# Tuning a minibinder against 6-carboxy-5,6,7,8-tetrahydropterin synthase

The target is 6-carboxy-5,6,7,8-tetrahydropterin synthase from Planctomycetota.

Target sequence: MYTLFVETNFKAQHQLSFEDATQEPLHEHDWKVCVAVSSEQLDKDEWVMDFEELKCITESMLQDFQGQKLELLPIFENRNVSAEIVAHTLYDQLAPELPHPVRLDFVEITEAPGCRARYAP

Starting minibinder: NEEEEEKQKLRKAFWRLKNRFRRFFFRKIREKKGNKEKREKLKELLKEFDKFSKEFYKYFFENPSEDLLEIYIKIFLKFVKKVN

Predicted structure:
């Protein structure tokens, strides 16, 4: 089993709401994104897949989030947009774009230093 | 409010359409593996498309309509011609 990691980032705003109807203050983060993909077989170039391709796909999808308040995006409709939800949502967007037989292992979101959330099915 | 619900449905339709169009670029970039020059051109077109989609959505967000979706589709088709 071979595993590839691609790391990138985006800037976006978010504001969590709680069960008691209170909200945290709106603020912007530099979000780090780590995407892990794996395959049991290497391709003809002896790669799981092209790093540049994976990064390109990921960054294209993250352009939707860049500079936005995440709670206002249609993909997050009426959601409390936590790091966990961002990770899960990005996972669902990326998984169908990978070439066979590459598998998406997880998406990990770093909201702040030392504060990470990961989604894997 | 029913008007806002209808706008949200149209906004969701736009995002689904945009994702479908991005998938076209991803497939083209993958097809050109081994041809660095063509892949860089396709990556630049994708960046242009993403920037256009973001600016278009700013306008679309305020007054979403099926007519604007049709315009968005027509502009995507111009990008497709550039791929060839």
């Amino acid at each position: 089993m071979y595993t590839l990691f691609v790391e990138t980032n985006f800037k976006a705003q978010h504001q969590l709401s709680f069960e008691d109807a209170t909200q945290e203050p709106l603020h912007e983060h530099d979000w780090k994104v780590c995407v892990a993909v794996s395959s049991e077989q290497l391709d003809k170039d002896e790669w799981v897949m092209d790093f540049e391709e994976l990064k390109c796909i990921t960054e294209s999808m993250l352009q939707d989030f860049q500079g936005q308040k995440l709670e206002l995006l249609p993909i997050f409709e009426n959601r409390n947009v936590s790091a966990e939800i961002v990770a899960h949502t990005l996972y669902d967007q990326l998984a169908p774009e990978l070439p066979h037989p590459v598998r998406l292992d997880f998406v990990e979101i770093t909201e702040a230093p030392g504060c990470r959330a990961r989604y894997a099915p | 409010n029913e008007e806002e619900e209808e706008k949200q449905k149209l906004r969701k339709a736009f995002w689904r359409l945009k994702n479908r169009f991005r998938r076209f670029f991803f497939r083209k970039i993958r097809e050109k593996k081994g041809n660095k020059e063509k892949r860089e051109k396709l990556k630049e077109l994708l960046k242009e498309f993403d920037k256009f989609s973001k600016e278009f959505y700013k306008y679309f967000f305020e007054n979403p309509s099926e007519d604007l979706l049709e315009i968005y589709i027509k502009i995507f088709l111009k990008f497709v011609k550039k791929v060839n």

Every structure and binding outcome described here is a computed prediction, not a measurement.

## Binder helix 2 and the target loop

Q: The starting design is our first template, the best design so far on which each candidate is built. Its K54 hydrogen-bonds to the backbone of target Q66. What does the substitution K54->E do?

A: This candidate is expected to be a weaker binder. E54 finds no lasting partner, and the binder sits differently on the target. Lysine can donate a hydrogen bond to a backbone carbonyl and glutamate cannot, which may explain the loss.

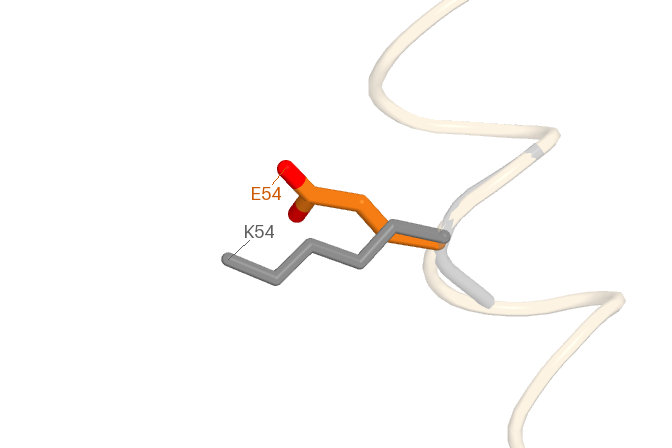
K54->E, with the old binder overlaid on the new pose, the old side chain gray and the new one orange; target residues, blue in close-ups, are too distant to appear here. Each close-up shows one of several predicted models, with close polar atoms joined by dashes; a bond that most other predictions lack is treated as absent in the text.

Q: Binder Y57 rests against target P74. How does Y57->W fare?

A: It is expected to be a stronger binder and becomes the template. W57 still lies against P74, while binder R39 gains a salt bridge to target E53. Aromatic faces pair well with proline rings, and the broader indole probably covers this one better.

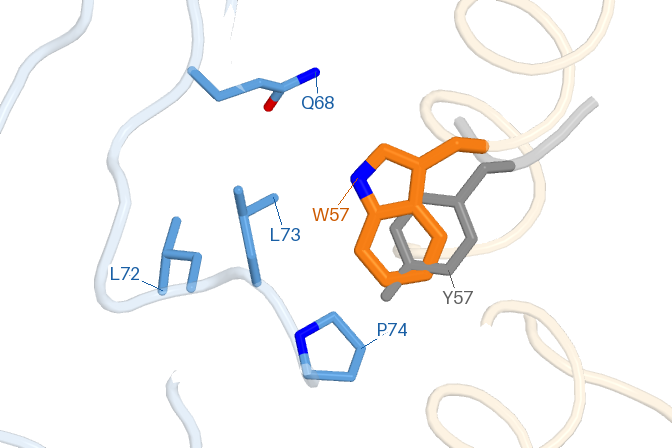
Y57->W beside target Q68, L72, L73 and P74.

## Binder helix 1 and the target helices

Q: Binder R23 lies against target E97 and forms a salt bridge with it, while binder F26 contacts target I57, S60, M61 and E97. What follows from R23->H together with F26->K?

A: The result is expected to be a much weaker binder, and it cannot be placed reliably on the target. Losing a salt bridge while putting a charge into a partly hydrophobic patch is a plausible cause, but the two effects cannot be separated.

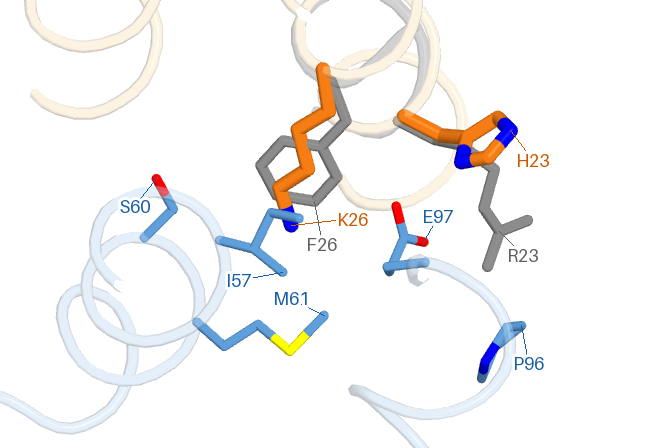
R23->H and F26->K with target I57, S60, M61, P96 and E97.

Q: Binder K18 forms a salt bridge with target D64. What happens with K18->L?

A: A much weaker binder is expected. L18 only grazes D64, and a new hydrogen bond from binder R22 to target S60 does not make up for it. The aspartate seems to need a positive partner here, a role leucine cannot fill.

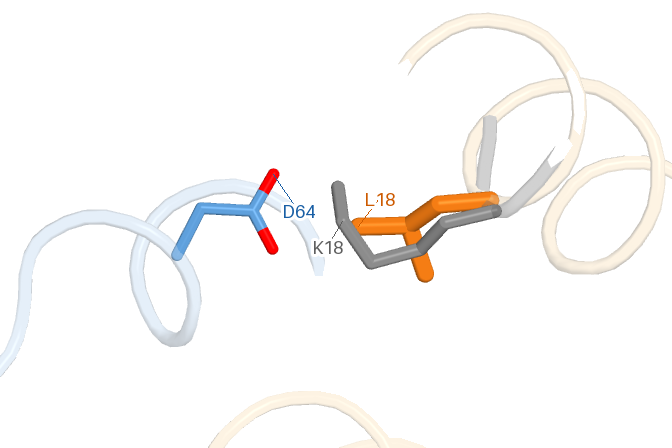
K18->L beside target D64.

## Along the target surface from E53 to Q66

Q: Binder L46 sits against target S60. Does swapping it for its isomer, L46->I, matter?

A: Yes, the candidate is expected to be a weaker binder. I46 only brushes target C56 and S60, and binder K43 loses its contact with C56. Isoleucine branches closer to the backbone, so it probably fills this space less well despite being similarly hydrophobic.

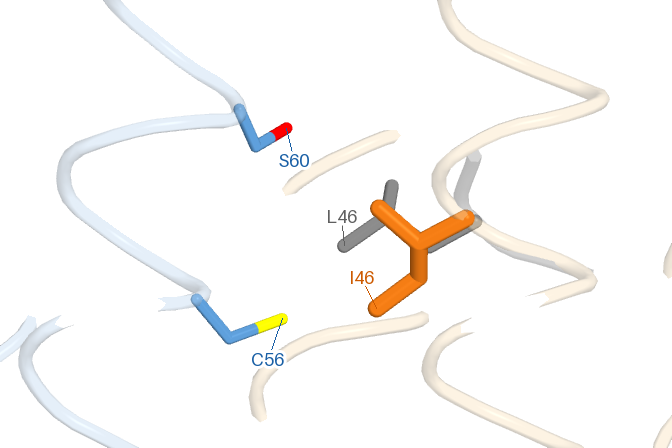
L46->I near target C56 and S60.

Q: Binder D50 hydrogen-bonds to target S60 and fits against both S60 and Q63. What comes of D50->H?

A: We expect a weaker binder. H50 keeps the same contacts, so those alone do not explain the result. Binder L46 does lose its contact with target S60, suggesting that the bulkier ring disturbs the packing one helical turn away.

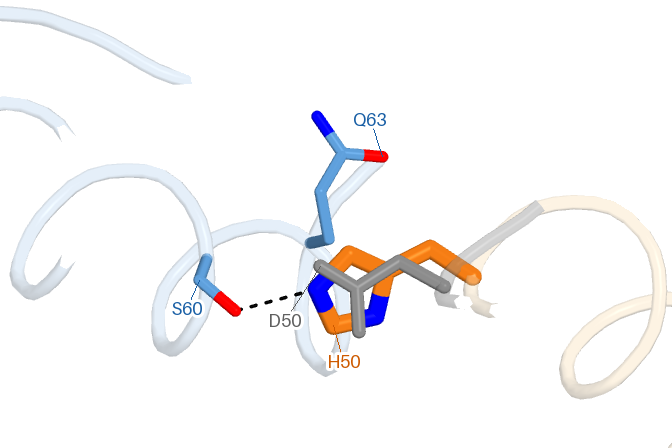
D50->H with target S60 and Q63.

Q: Binder R30 makes a salt bridge to target E53, hydrogen-bonds to the backbone of E97 and leans on P99. What is the effect of R30->E?

A: The substitution is expected to give a weaker binder. E30 hardly reaches E53 or P99, and binder K33 loses its salt bridge to target D45. A shorter, negative side chain likely suits this acidic area poorly, and it cannot donate the backbone hydrogen bond.

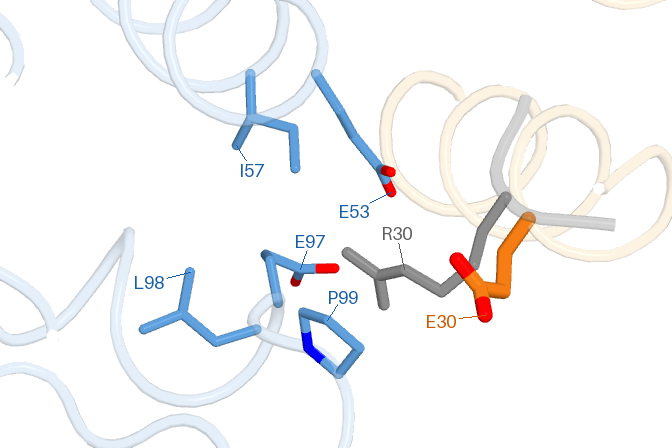
R30->E among target E53, I57, E97, L98 and P99.

Q: The template still has K54, hydrogen-bonded to the backbone of target Q66. How does K54->N compare?

A: This one is expected to be a stronger binder, so N54 joins W57 in the template. N54 hydrogen-bonds to the backbones of target Q63 and Q66. Nearby, binder W57, K58 and F61 gain contacts with target L73, Q68 and L72, respectively. Unlike glutamate, asparagine remains a donor, and being shorter than lysine it may let helix 2 settle closer to the loop.

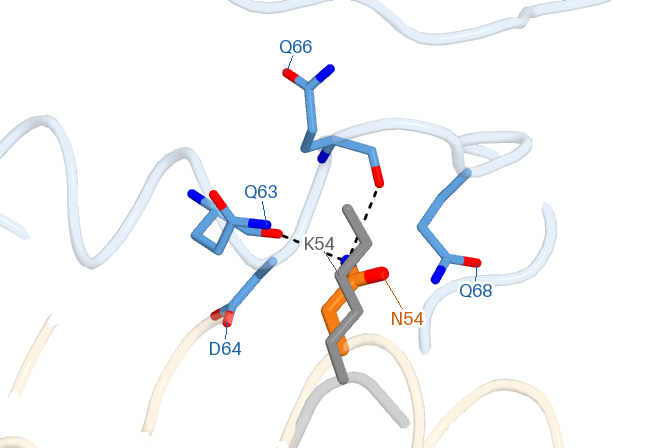
K54->N with target Q63, D64, Q66 and Q68.

Q: Binder Q8 just skims target E77. Binder R22 lies against target S60 and M61, hydrogen-bonds to the S60 backbone and forms a salt bridge with D64. What do Q8->K and R22->K do together?

A: They are expected to yield a stronger binder, and both enter the template. K8 still only skims E77. K22 keeps the backbone bond and salt bridge and also hydrogen-bonds to the S60 side chain. Meanwhile, binder R23 loses its salt bridge to target E97, and binder F26 its contact with target M61. Lysine may fit better between S60 and D64, or extra positive charge may suit the acidic target, but neither substitution is tested alone.

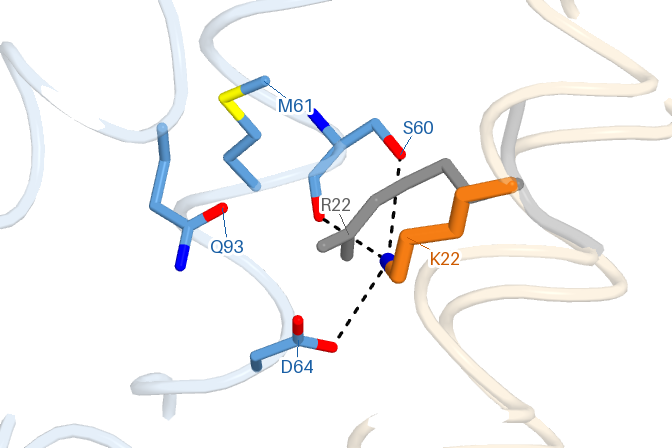
R22->K with target S60, M61, D64 and Q93.

## The edges and the middle of the interface

Q: Binder K12 pairs with target E77 in a salt bridge. What does the charge reversal K12->E bring?

A: The candidate is expected to bind about as well as the template, which stays unchanged. E12 puts a like charge near E77, while binder K8 now rests against that glutamate. The original bridge may be worth little, or K8 may compensate.

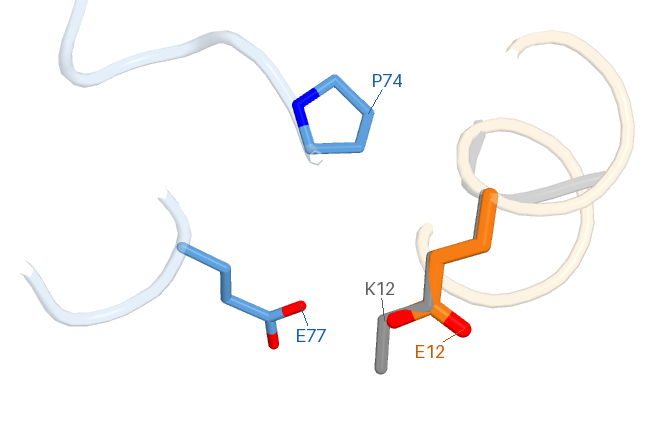
K12->E near target P74 and E77.

Q: Binder K43 lies against target C56. How does K43->I turn out?

A: Neither a stronger nor a weaker binder is expected, and K43 stays. I43 touches target E52 as well as C56. The hydrocarbon part of lysine probably already supplies what packing this spot needs.

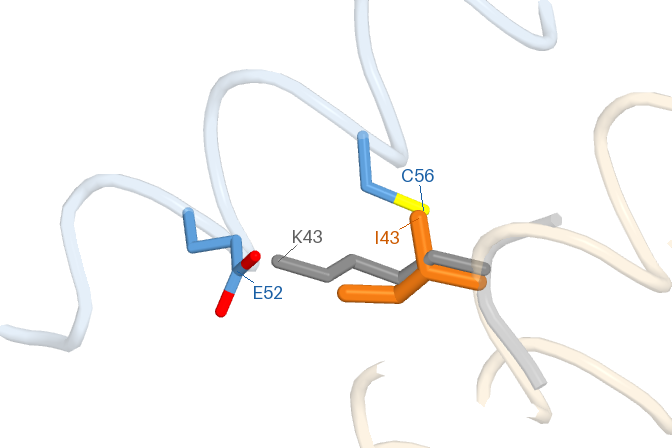
K43->I beside target E52 and C56.

Q: Binder F26 now covers target I57, S60 and E97. What happens after F26->N?

A: This is expected to be a weaker binder. N26 hydrogen-bonds to E97 but gives up the ring's packing. A polar bond, which must compete with water, apparently does not repay the lost nonpolar cover over I57. That reading also fits the earlier candidate containing F26->K.

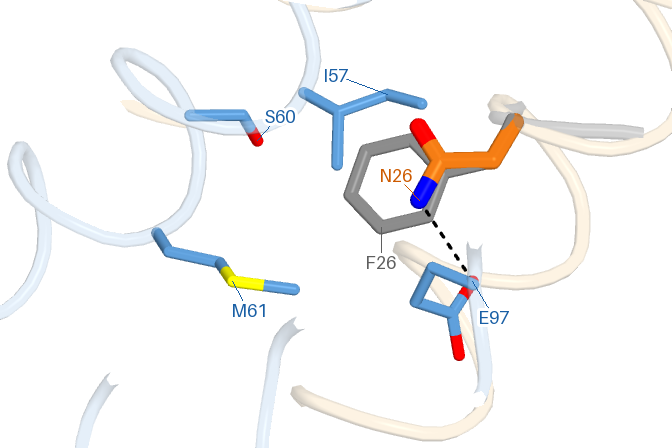
F26->N with target I57, S60, M61 and E97.

Q: K33, in the binder's loop, forms salt bridges with target D43 and D45. What difference does K33->R make?

A: Predicted binding is about the same, so the template keeps K33. R33 preserves both bridges and leans on target W47, and binder R23 regains its bridge to target E97. Either positive residue seems adequate here, and added contacts need not mean a better design.

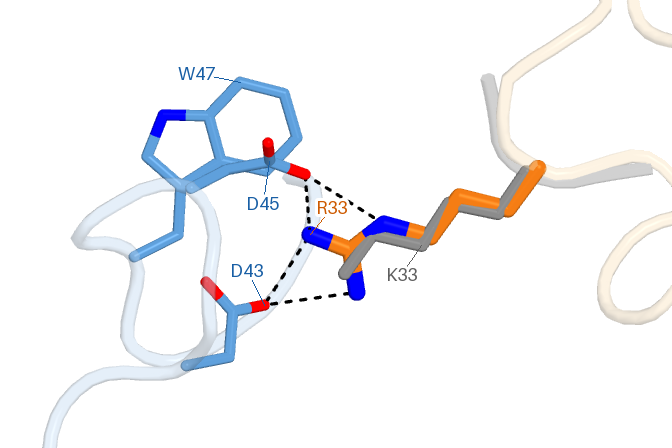
K33->R with target D43, D45 and W47.

Q: Binder F61 nestles against target L72. What about F61->Y?

A: A comparable binder is expected, and the substitution is not kept. Y61 meets L72 just as F61 does. The shared aromatic ring probably does the work, with little contribution from the hydroxyl.

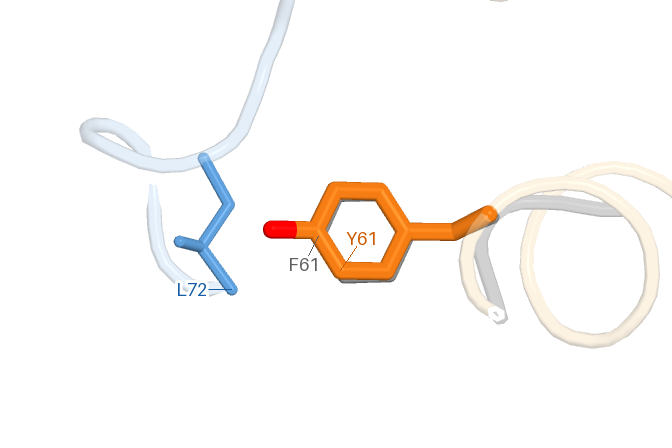
F61->Y beside target L72.

Q: Binder K18 lies against target D64 and forms a salt bridge with it, while binder K51 makes only glancing contact with target Q63. How does K18->L combined with K51->N fare?

A: The pair is expected to make a much weaker binder. Neither new residue holds a contact with the target, and the binder changes pose. Since K18->L alone causes a large drop on an earlier template, losing the D64 bridge is the likely cause. The share due to K51->N is unknown.

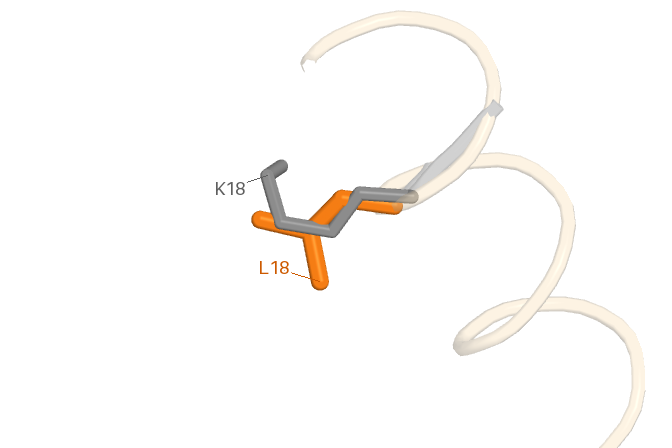
K18->L, with the old binder overlaid on the new pose and no target residue near enough to draw.

Q: Binder E37 has no consistent contact with the target. What does E37->K do?

A: It is expected to be a binder of similar strength, and E37 remains. K37 also finds no partner, though binder F26 recovers its contact with target M61. Positive charge away from the interface seems to offer little, even against an acidic target.

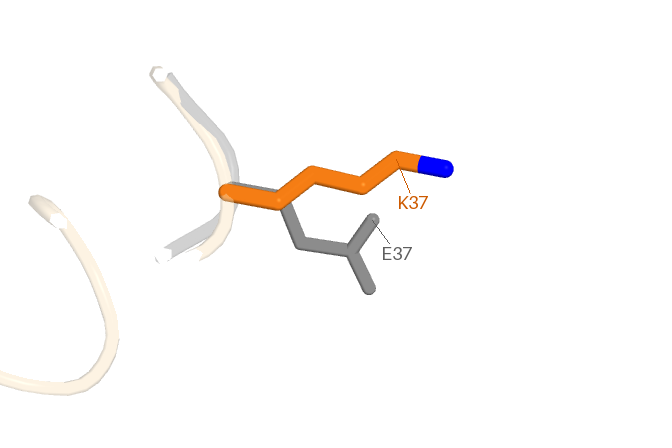
E37->K, with no target residue close enough to show.

## Binder helix 1 and the target loop

Q: Binder W15 spreads across target D64, L73, P74 and I75. What is the result of W15->M?

A: A weaker binder is expected. M15 keeps only the contact with P74, although binder R23 regains its salt bridge to target E97. Methionine is hydrophobic, but its slender chain probably cannot span the surface that the flat indole covers.

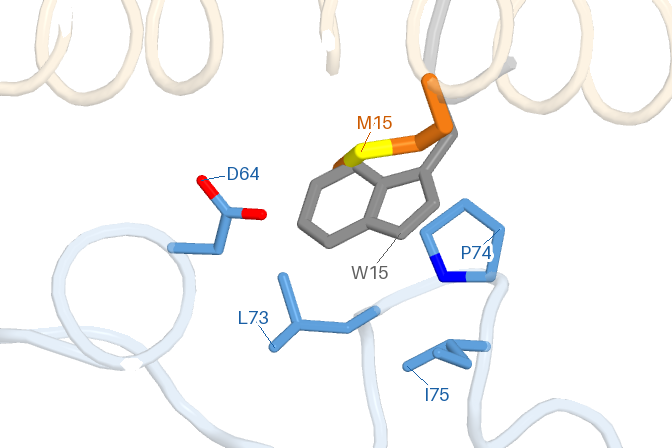
W15->M with target D64, L73, P74 and I75.

Q: Binder K12 still forms its salt bridge with target E77, and binder L45 has no regular target partner. What follows from K12->E together with L45->V?

A: The candidate is expected to be roughly as strong a binder as the template, and neither substitution is adopted. E12 again sits near E77 while binder K8 comes against that residue, and V45 does not engage the target. The match with K12->E alone suggests that L45->V is close to neutral too.

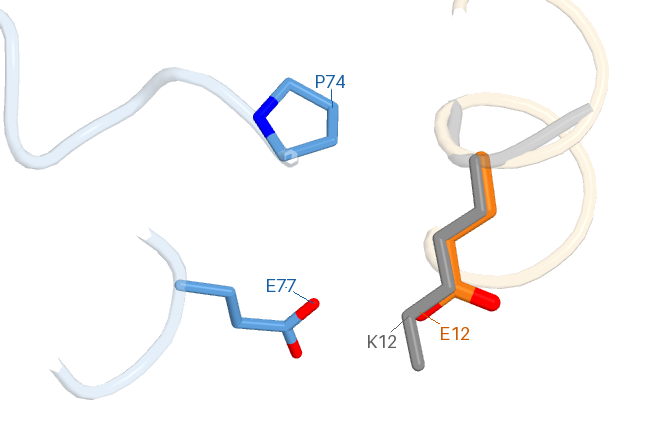
K12->E with target P74 and E77.

## The whole interface

The best design carries Q8->K, R22->K, K54->N and Y57->W. It is expected to be a much stronger binder than the starting design, and its interface is predicted with confidence.

Final sequence: NEEEEEKKKLRKAFWRLKNRFKRFFFRKIREKKGNKEKREKLKELLKEFDKFSNEFWKYFFENPSEDLLEIYIKIFLKFVKKVN

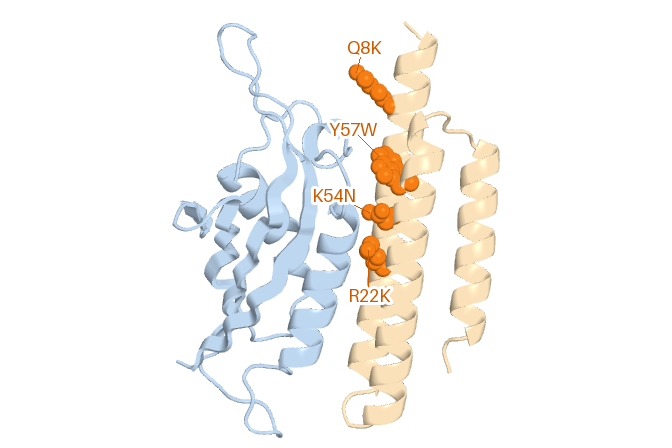
The whole final complex, with the target pale blue, the binder pale orange and the side chains that differ from the start shown as orange spheres.

The predictions favor positive side chains placed against particular target acids. The clearest case is binder K18 at target D64, followed by binder R30 at target E53 and the E97 backbone. Binder K22 links target S60 and D64, though its benefit is seen only together with K8. Lysine and arginine serve about equally at binder position 33, facing target D43 and D45.

For packing, they favor broad aromatic rings: binder W15 and W57 on the target loop around L73 and P74, and binder F26 over target I57. Along helix 2, they prefer leucine at 46 and aspartate at 50 beside target S60, and a short hydrogen-bond donor, asparagine, at 54 for the backbone of target Q63 and Q66. Binder positions 12, 37, 43, 45 and 61 tolerate the substitutions tried, without gain.

The predictions argue against replacing the binder's charge at 18 with leucine, putting glutamate at 30 or 54, giving up the rings at 15 or 26, and reshaping the fit near target S60 with isoleucine at 46 or histidine at 50.